Designing a nanobody against an MTH865 family protein

The surface this nanobody covers is largely acidic. It lies on an MTH865 family protein from Euryarchaeota, where a helical face rich in aspartate and glutamate adjoins a loop with further carboxylates and exposed backbone.

Target sequence: MGNIEEELREQFFEAFSPATYPISNQMDLVPTLPNGMSTRFESGDFSMTVIELSMRLSDKQDFPYETVEDLIEDLIDGMKEKGII

Starting nanobody: QVQLVESGGGLVQAGGTLKLSCAASGSISSLHKMAWYRQAPGKQRELVASIRKSGRILYADSVKGRFTISKDNAENTLYLRMNSLKPEDTAVYYCKAVDRTVYSTEKYWGQGTQVTVSS

The two are predicted to dock like this:
């Protein structure tokens, strides 16, 4: 089995790197997402959309983010803190 | 409630070294993230370096190889060692702490310490 964290990091980078940084809020990410808020991330049995992640992680963000790497680190940390991964 | 007090700023010649400290009023071992930011006159505040509870460290490209962030959990203090200082490093340096629970994220800032690098 692949590492869920590594697979998600790759998908997050692909999805979020086209945004214009710094980003001041979640809505700054939406215009460059493949399917807007319905963009889906998958690894094995894990499957969540941007909407679902946004709802679960709204209290785990520290906007603004200066780089996509800083955003991804908070996403991964938040998912671990919530037991999602 | 975490209070942060920076110290160690001052006037230094280009090429010099300074070590900044940020003393926290409580335990830092459980904090999600601590960071140094800086703001030069007429510019936006920018991230310099951060260290997460996991130990993961990020640096701004402009300071990589010259600055080192570290913390001492026993002394509840965050550090920034600044080597090979340049006039463009002149700024007020701010300490930031981020505390997270399952339900909330709290953010704390220090008052800042001035670093001036003369050529």
């Amino acid at each position: 089995m692949g590492n869920i964290e590594e697979e998600l990091r790759e998908q997050f980078f692909e999805a979020f790197s086209p945004a214009t940084y710094p980003i001041s809020n979640q809505m700054d990410l939406v215009p460059t997402l493949p399917n807007g808020m319905s963009t889906r991330f998958e690894s094995g049995d894990f499957s969540m959309t941007v909407i679902e992640l946004s709802m679960r992680l709204s209290d785990k963000q520290d906007f603004p983010y200066e780089t996509v790497e800083d955003l991804i680190e908070d996403l991964i940390d938040g998912m671990k803190e919530k037991g999602i991964i | 409630q975490v209070q942060l007090v920076e110290s160690g700023g001052g006037l230094v010649q280009a090429g010099g070294t300074l070590k900044l400290s940020c003393a926290a009023s409580g335990s830092i071992s459980s904090l999600h993230k601590m960071a140094w930011y800086r703001q030069a006159p007429g510019k936006q505040r920018e991230l310099v370096a951060s260290i997460r509870k996991s130990g993961r460290i990020l640096y701004a490209d402009s300071v990589k190889g010259r600055f080192t962030i570290s913390k001492d959990n026993a002394e509840n203090t965050l550090y920034l060692r600044m080597n090979s200082l340049k006039p463009e490093d002149t700024a007020v340096y701010y300490c930031k702490a981020v505390d997270r629970t399952v339900y909330s994220t709290e953010k704390y800032w220090g008052q800042g310490t001035q670093v001036t690098v003369s050529s």

All structures and outcomes here are computed predictions, and none is a laboratory measurement. Each candidate is made by mutating the running best, initially the starting nanobody, and its mutations carry forward only if it takes that place.

The first candidate is Leu58→Arg + Val102→Glu. Leu58, in CDR2, rests against target Asp70, and the backbone of Val102, in CDR3, hydrogen-bonds to target Lys82. Adding these mutations should leave binding about the same. Arg58 forms a salt bridge with target Glu73, while Glu102 only grazes the target, so a gain may offset a loss.

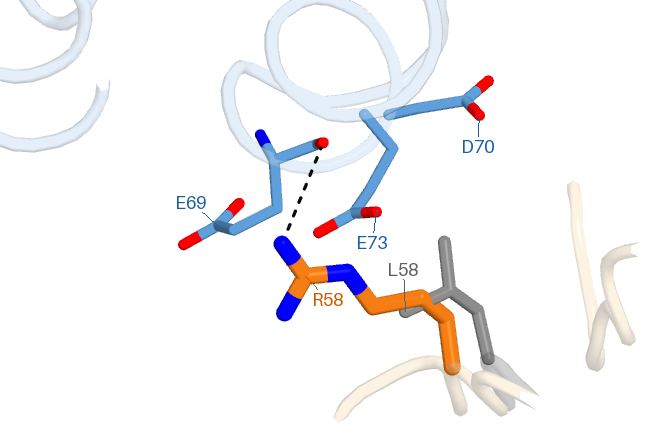
Leu58→Arg near target Glu69, Asp70 and Glu73, with the old side chain gray, the new one orange and target residues blue. Each close-up shows one of several predicted models, with close polar atoms joined by dashes; the description keeps to bonds found in a majority of the models.

His32→Val replaces a CDR1 histidine that hydrogen-bonds to target Asp74 and lies against Asp77. The nanobody is predicted to bind much as before. Val32 merely brushes target Glu81, while the binder's Leu58 gains contact with target Glu69. The histidine apparently contributes little that cannot be made up.

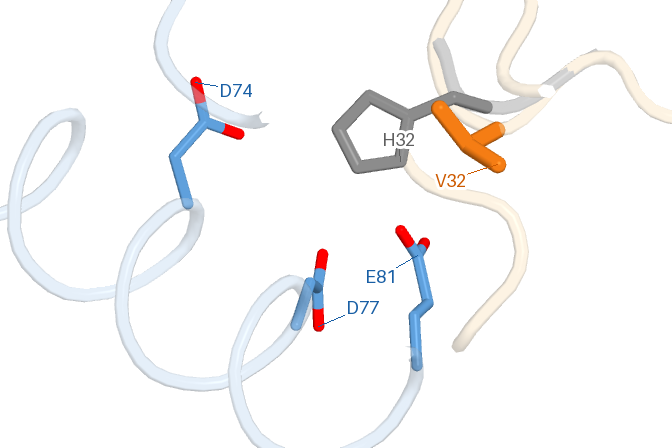
His32→Val near target Asp74, Asp77 and Glu81.

Leu58→Tyr + Thr105→Ala changes the leucine on target Asp70 and a CDR3 threonine that hydrogen-bonds to the backbone of target Asp59. Predicted binding deteriorates. The complex cannot be modelled reliably, and either the bulkier ring or the missing threonine hydroxyl could be responsible.

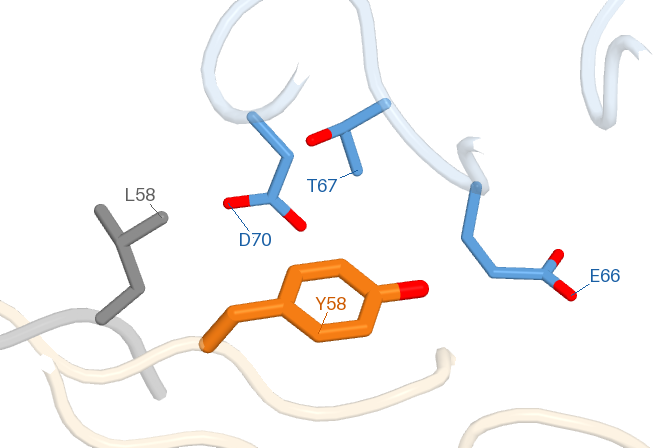
Leu58→Tyr near target Glu66, Thr67 and Asp70.

Lys33→Met alters a CDR1 lysine that forms salt bridges with target Asp62 and Asp74. Given this mutation, diminished binding is expected, and no dependable arrangement emerges. Methionine is similar in size but neutral, which suggests that the charge linking the target's loop and helix is what matters.

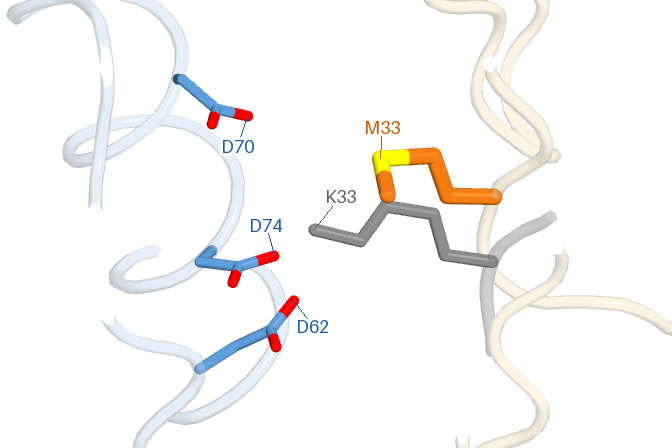
Lys33→Met near target Asp62, Asp70 and Asp74.

In Ser104→Asn + Thr105→Leu, both old residues face target Asp59, the serine skimming it and the threonine bonding to its backbone. The pair should make binding weaker. The new contacts are uncertain. Leucine cannot supply the threonine's side-chain hydrogen bond, though the asparagine may share the blame.

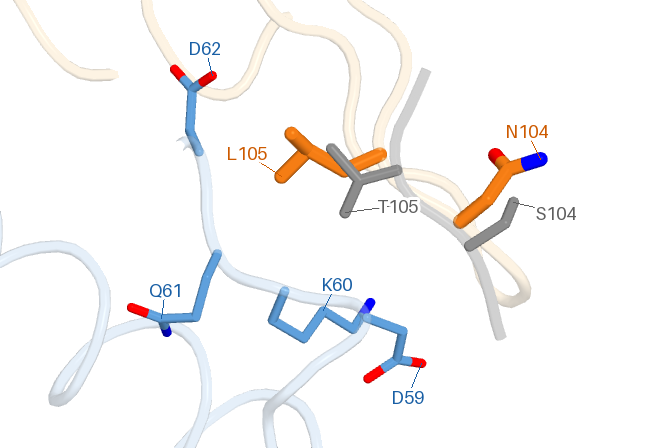
Ser104→Asn + Thr105→Leu beside target Asp59 to Asp62.

Arg52→Val + Tyr103→Asn replaces a CDR2 arginine that pairs with target Asp70, Asp74 and Asp77 and leans on Glu73, along with a CDR3 tyrosine that scarcely reaches target Asp59. This candidate is predicted to bind worse and has no clear placement. Losing the arginine's salt bridges is the likelier cause.

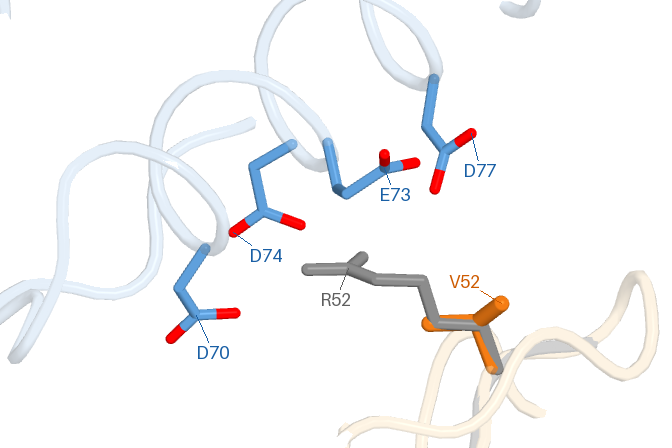
Arg52→Val, overlaid on the earlier pose, near target Asp70, Glu73, Asp74 and Asp77.

His32→Tyr + Arg56→Val changes the histidine at target Asp74 and Asp77, and a CDR2 arginine that pairs with target Glu73 but sits close to target Arg9. Predicted binding improves, and this becomes the running best. Tyr32 packs against and hydrogen-bonds to both aspartates, while Val56 still touches Glu73. Elsewhere, the binder's Lys107 gains a hydrogen bond to the backbone of target Gln61, and its Arg52 loses the bridge to target Asp77. Tyrosine's longer reach and relief of the repulsion from Arg9 may both help.

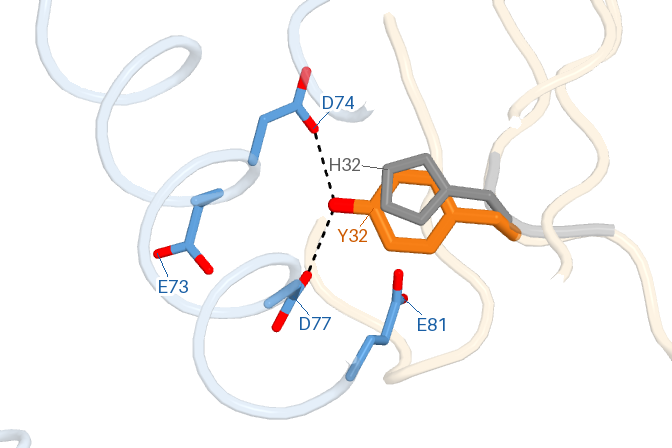
His32→Tyr near target Glu73, Asp74, Asp77 and Glu81.

Val56→Arg + Lys107→Arg restores arginine in place of the valine on target Glu73 and changes the CDR3 lysine that engages target Gln61 and Asp62. Greatly diminished binding is expected, with no trustworthy geometry. Renewed repulsion from target Arg9, or a poor fit of arginine's broader tip at 107, may outweigh the extra positive charge.

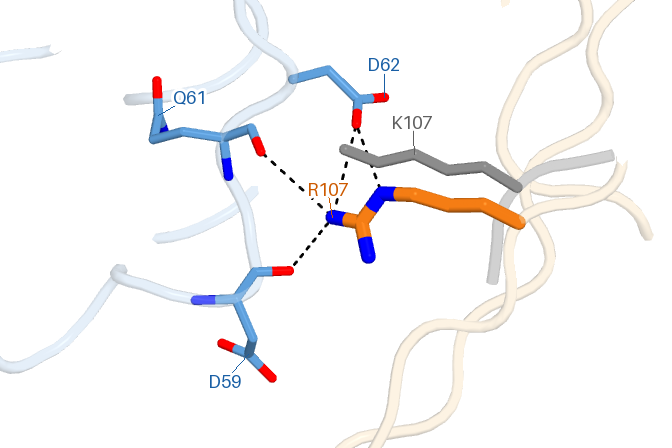
Lys107→Arg near target Asp59, Gln61 and Asp62.

Tyr32→Val + Ser104→Arg exchanges the tyrosine bonded to target Asp74 and Asp77 and a serine at the fringe of target Asp59 and Lys60. Together they should make binding far weaker. Val32 hardly meets target Glu81, and Arg104 only skims Asp59. The binder's Lys33 and Arg52 gain salt bridges, but these apparently cannot replace the tyrosine's contacts and the lost bond from Lys107 to target Gln61.

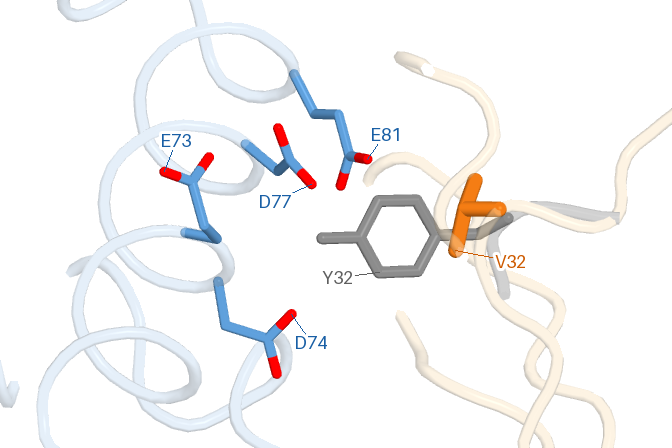
Tyr32→Val near target Asp74, Asp77 and Glu81.

Tyr32→Asp changes only that tyrosine on target Asp74 and Asp77. The nanobody is predicted to bind worse. Asp32 loses those contacts and sits near target Glu81, which no longer pairs with the binder's Arg100. A carboxylate seems poorly suited to this acidic helix.

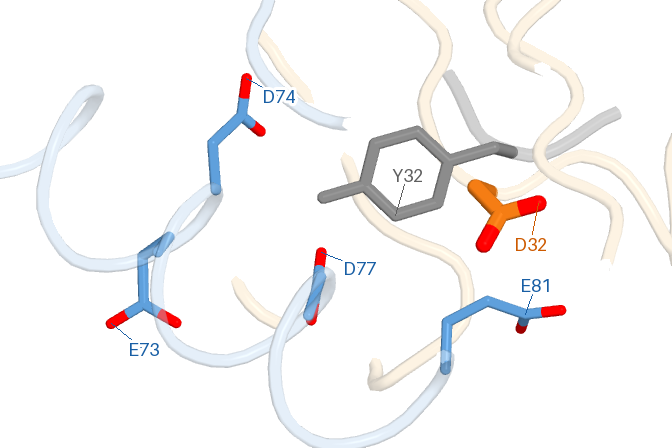
Tyr32→Asp near target Asp74, Asp77 and Glu81.

Arg100→Ser + Lys107→Leu alters two CDR3 residues. Arg100 pairs with target Glu81 and bonds to the backbone of target Lys60, close to that lysine's positive charge, while Lys107 holds target Gln61 and Asp62. Computed binding deteriorates sharply, leaving the nanobody's position uncertain. Neither replacement can form a salt bridge, a plausible reason.

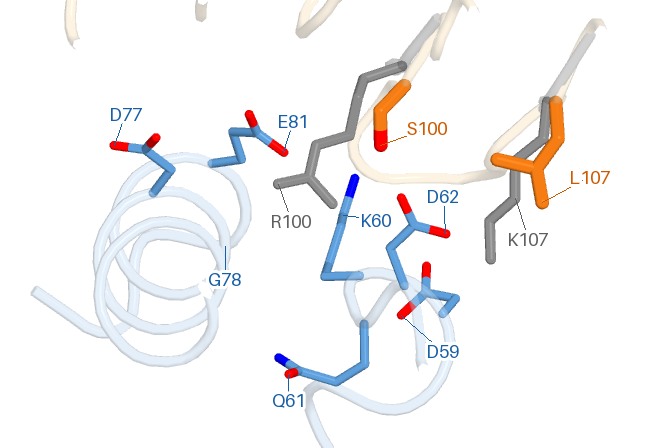
Arg100→Ser + Lys107→Leu, overlaid on the earlier pose, near target Lys60, Asp62 and Glu81.

Tyr103→Phe + Thr105→Leu changes the tyrosine grazing target Asp59 and the threonine bonded to its backbone. Given this pair, diminished binding is expected. Phe103 stays peripheral, Leu105 settles against target Lys60 and Asp62, and the binder's Lys107 loses its bond to target Gln61. Nonpolar packing seems a poor substitute for hydrogen bonds to this loop.

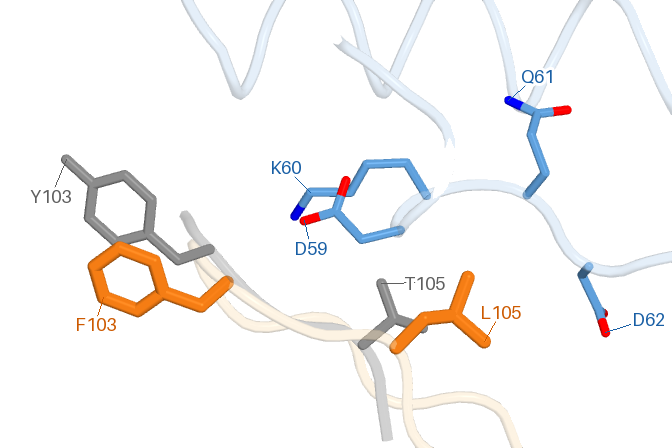
Tyr103→Phe + Thr105→Leu beside target Asp59 to Asp62.

Arg52→Tyr replaces the arginine that now bridges target Asp70 and Asp74 and bonds to the Asp70 backbone. It should make binding much weaker, and no convincing complex results. This single mutation supports the inference that the aspartate cluster needs a positive partner here.

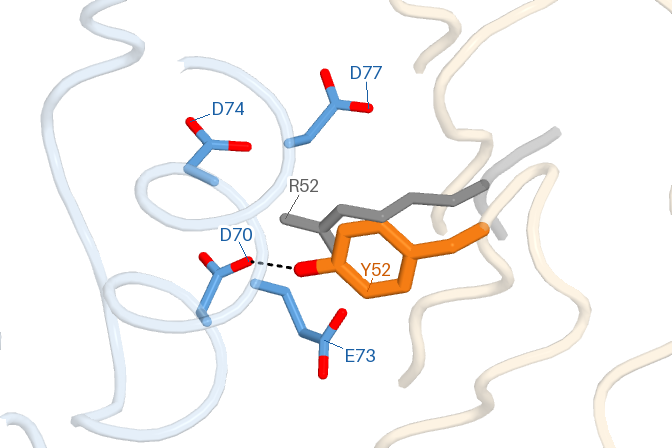
Arg52→Tyr near target Asp70, Glu73, Asp74 and Asp77.

Arg100→Ala + Val102→Glu changes the arginine spanning target Lys60 and Glu81, and a valine now only loosely touching that region. The candidate is predicted to bind far worse, and its contacts cannot be assigned. Alanine is probably too short to cover the surface that the arginine occupies.

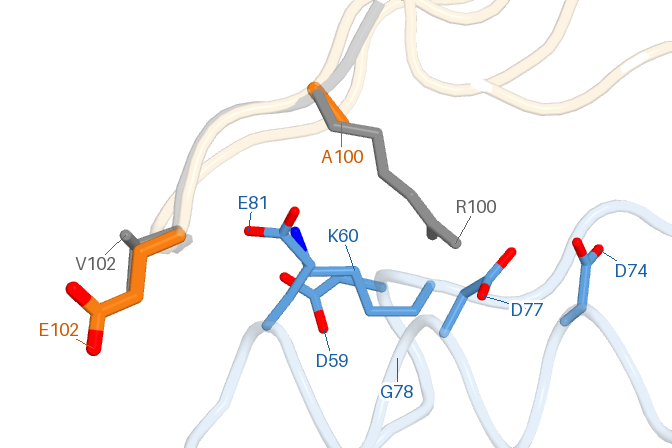
Arg100→Ala + Val102→Glu near target Lys60, Gly78 and Glu81.

Ser50→Phe + Thr105→Lys alters a CDR2 serine just within reach of target Asp70 and the threonine bonded to target Asp59. Predicted binding deteriorates greatly, without a reliable structure. Crowding by the ring or loss of the threonine's bond could explain it.

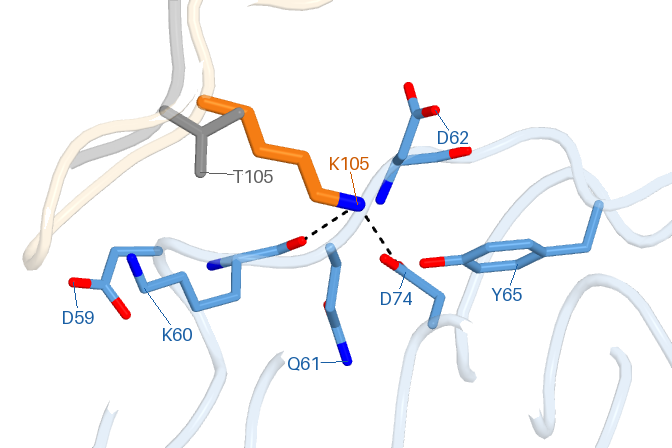
Thr105→Lys near target Asp59, Lys60 and Asp62.

Tyr32→Val + Lys107→Trp replaces the tyrosine on target Asp74 and Asp77 and the lysine on target Gln61 and Asp62. Expected binding is much diminished, and the binding mode is unresolved. The likely cost is giving up polar contacts to helix and loop at once.

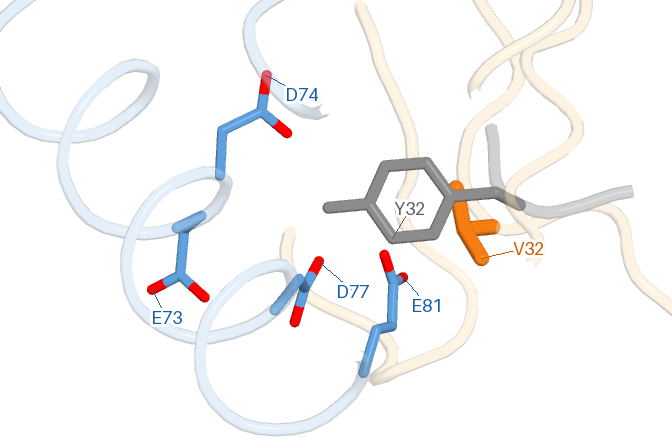
Tyr32→Val near target Glu73, Asp74 and Asp77.

Arg100→Trp + Tyr103→Asp changes the arginine between target Lys60 and Glu81 and the tyrosine at the edge of target Asp59. These mutations should make binding tighter, and the candidate becomes the running best. Trp100 lies across target Lys60, Asp77, Gly78 and Glu81, Asp103 remains peripheral, and the backbone of the binder's Ser104 gains a hydrogen bond to Lys60. Glycine has no side chain, so the broad ring may fill the space above it without repelling the lysine. A contribution from Asp103 cannot be excluded.

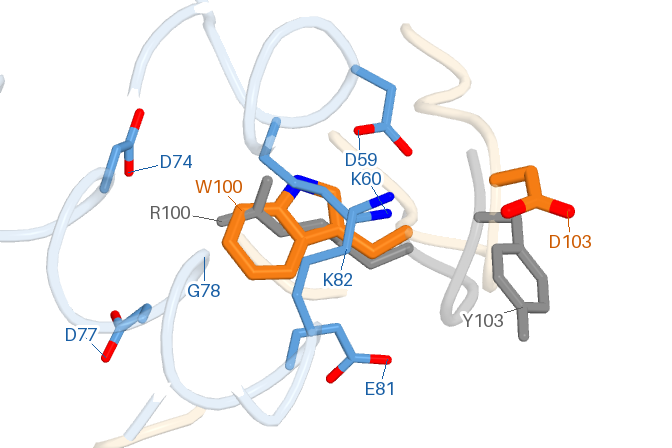
Arg100→Trp + Tyr103→Asp near target Lys60, Asp77, Gly78 and Glu81.

Val102→Glu now comes alone, at a residue whose backbone bonds to target Lys82. The nanobody is predicted to bind better, and the mutation is kept. Glu102 only brushes target Asp59, Lys60 and Lys82, while the binder's framework residue Leu47 gains a backbone hydrogen bond to target Glu66. These contacts do not clearly explain the gain. Attraction to the nearby lysines is possible, and partner mutations or different neighbors may have hidden any benefit in earlier candidates.

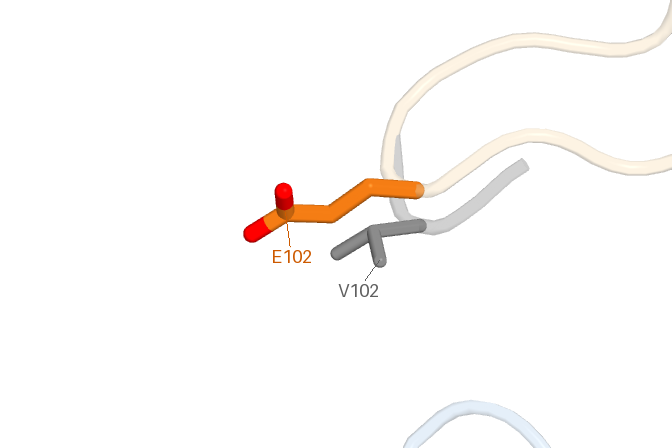
Val102→Glu, with no target residue close enough to be drawn.

Tyr32→Phe takes the hydroxyl from the ring that packs against and hydrogen-bonds to target Asp74 and Asp77. Modelled binding deteriorates sharply. Phe32 keeps the packing but loses the hydrogen bonds, which strongly suggests that tyrosine's value here depends on its hydroxyl.

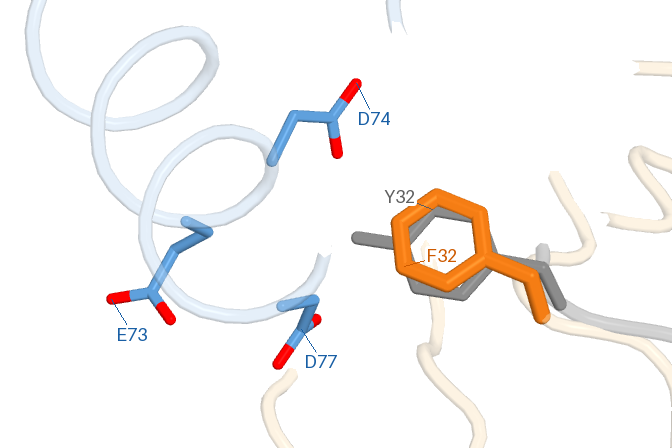
Tyr32→Phe near target Glu73, Asp74 and Asp77.

The best design overall carries His32→Tyr + Arg56→Val + Arg100→Trp + Val102→Glu + Tyr103→Asp. It is predicted to bind far better than the starting nanobody, through a confidently modelled interface.

Final nanobody: QVQLVESGGGLVQAGGTLKLSCAASGSISSLYKMAWYRQAPGKQRELVASIRKSGVILYADSVKGRFTISKDNAENTLYLRMNSLKPEDTAVYYCKAVDWTEDSTEKYWGQGTQVTVSS

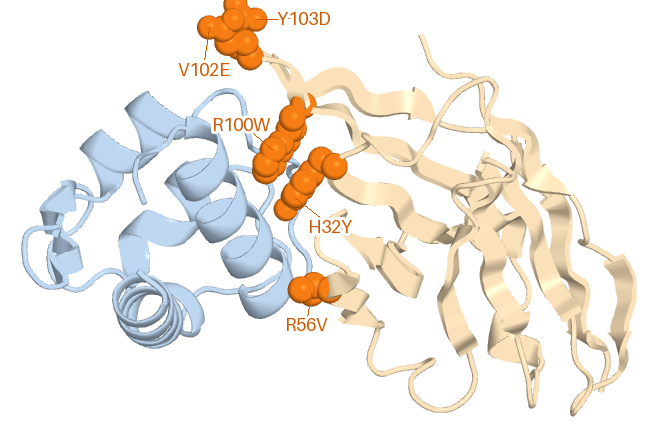
The final complex, with the target pale blue, the nanobody pale orange and side chains that differ from the start as orange spheres.

Against this target, the predictions favor positive charge placed directly on the carboxylates. The binder's Arg52 meets target Asp70 and Asp74, its Lys33 links target Asp62 and Asp74, and its Lys96 and Lys107 also pair with Asp62, although Lys96 is never varied and Lys107 never alone. They also favor well-placed hydroxyls: tyrosine at binder position 32 for target Asp74 and Asp77, and probably threonine at 105 for the backbone of target Asp59.

Near the target's own positive residues, Arg9 and Lys60, the predictions favor neutral packing, with valine at binder position 56 and tryptophan at 100, though each arrives with a second mutation. Acidic residues suit the rim at binder positions 102 and 103, at least alongside that tryptophan. The changes to avoid are neutralizing binder positions 33 or 52 and putting phenylalanine or aspartate at 32. On the less direct evidence of paired mutations, the same goes for shrinking residue 100 or replacing Thr105 or Lys107.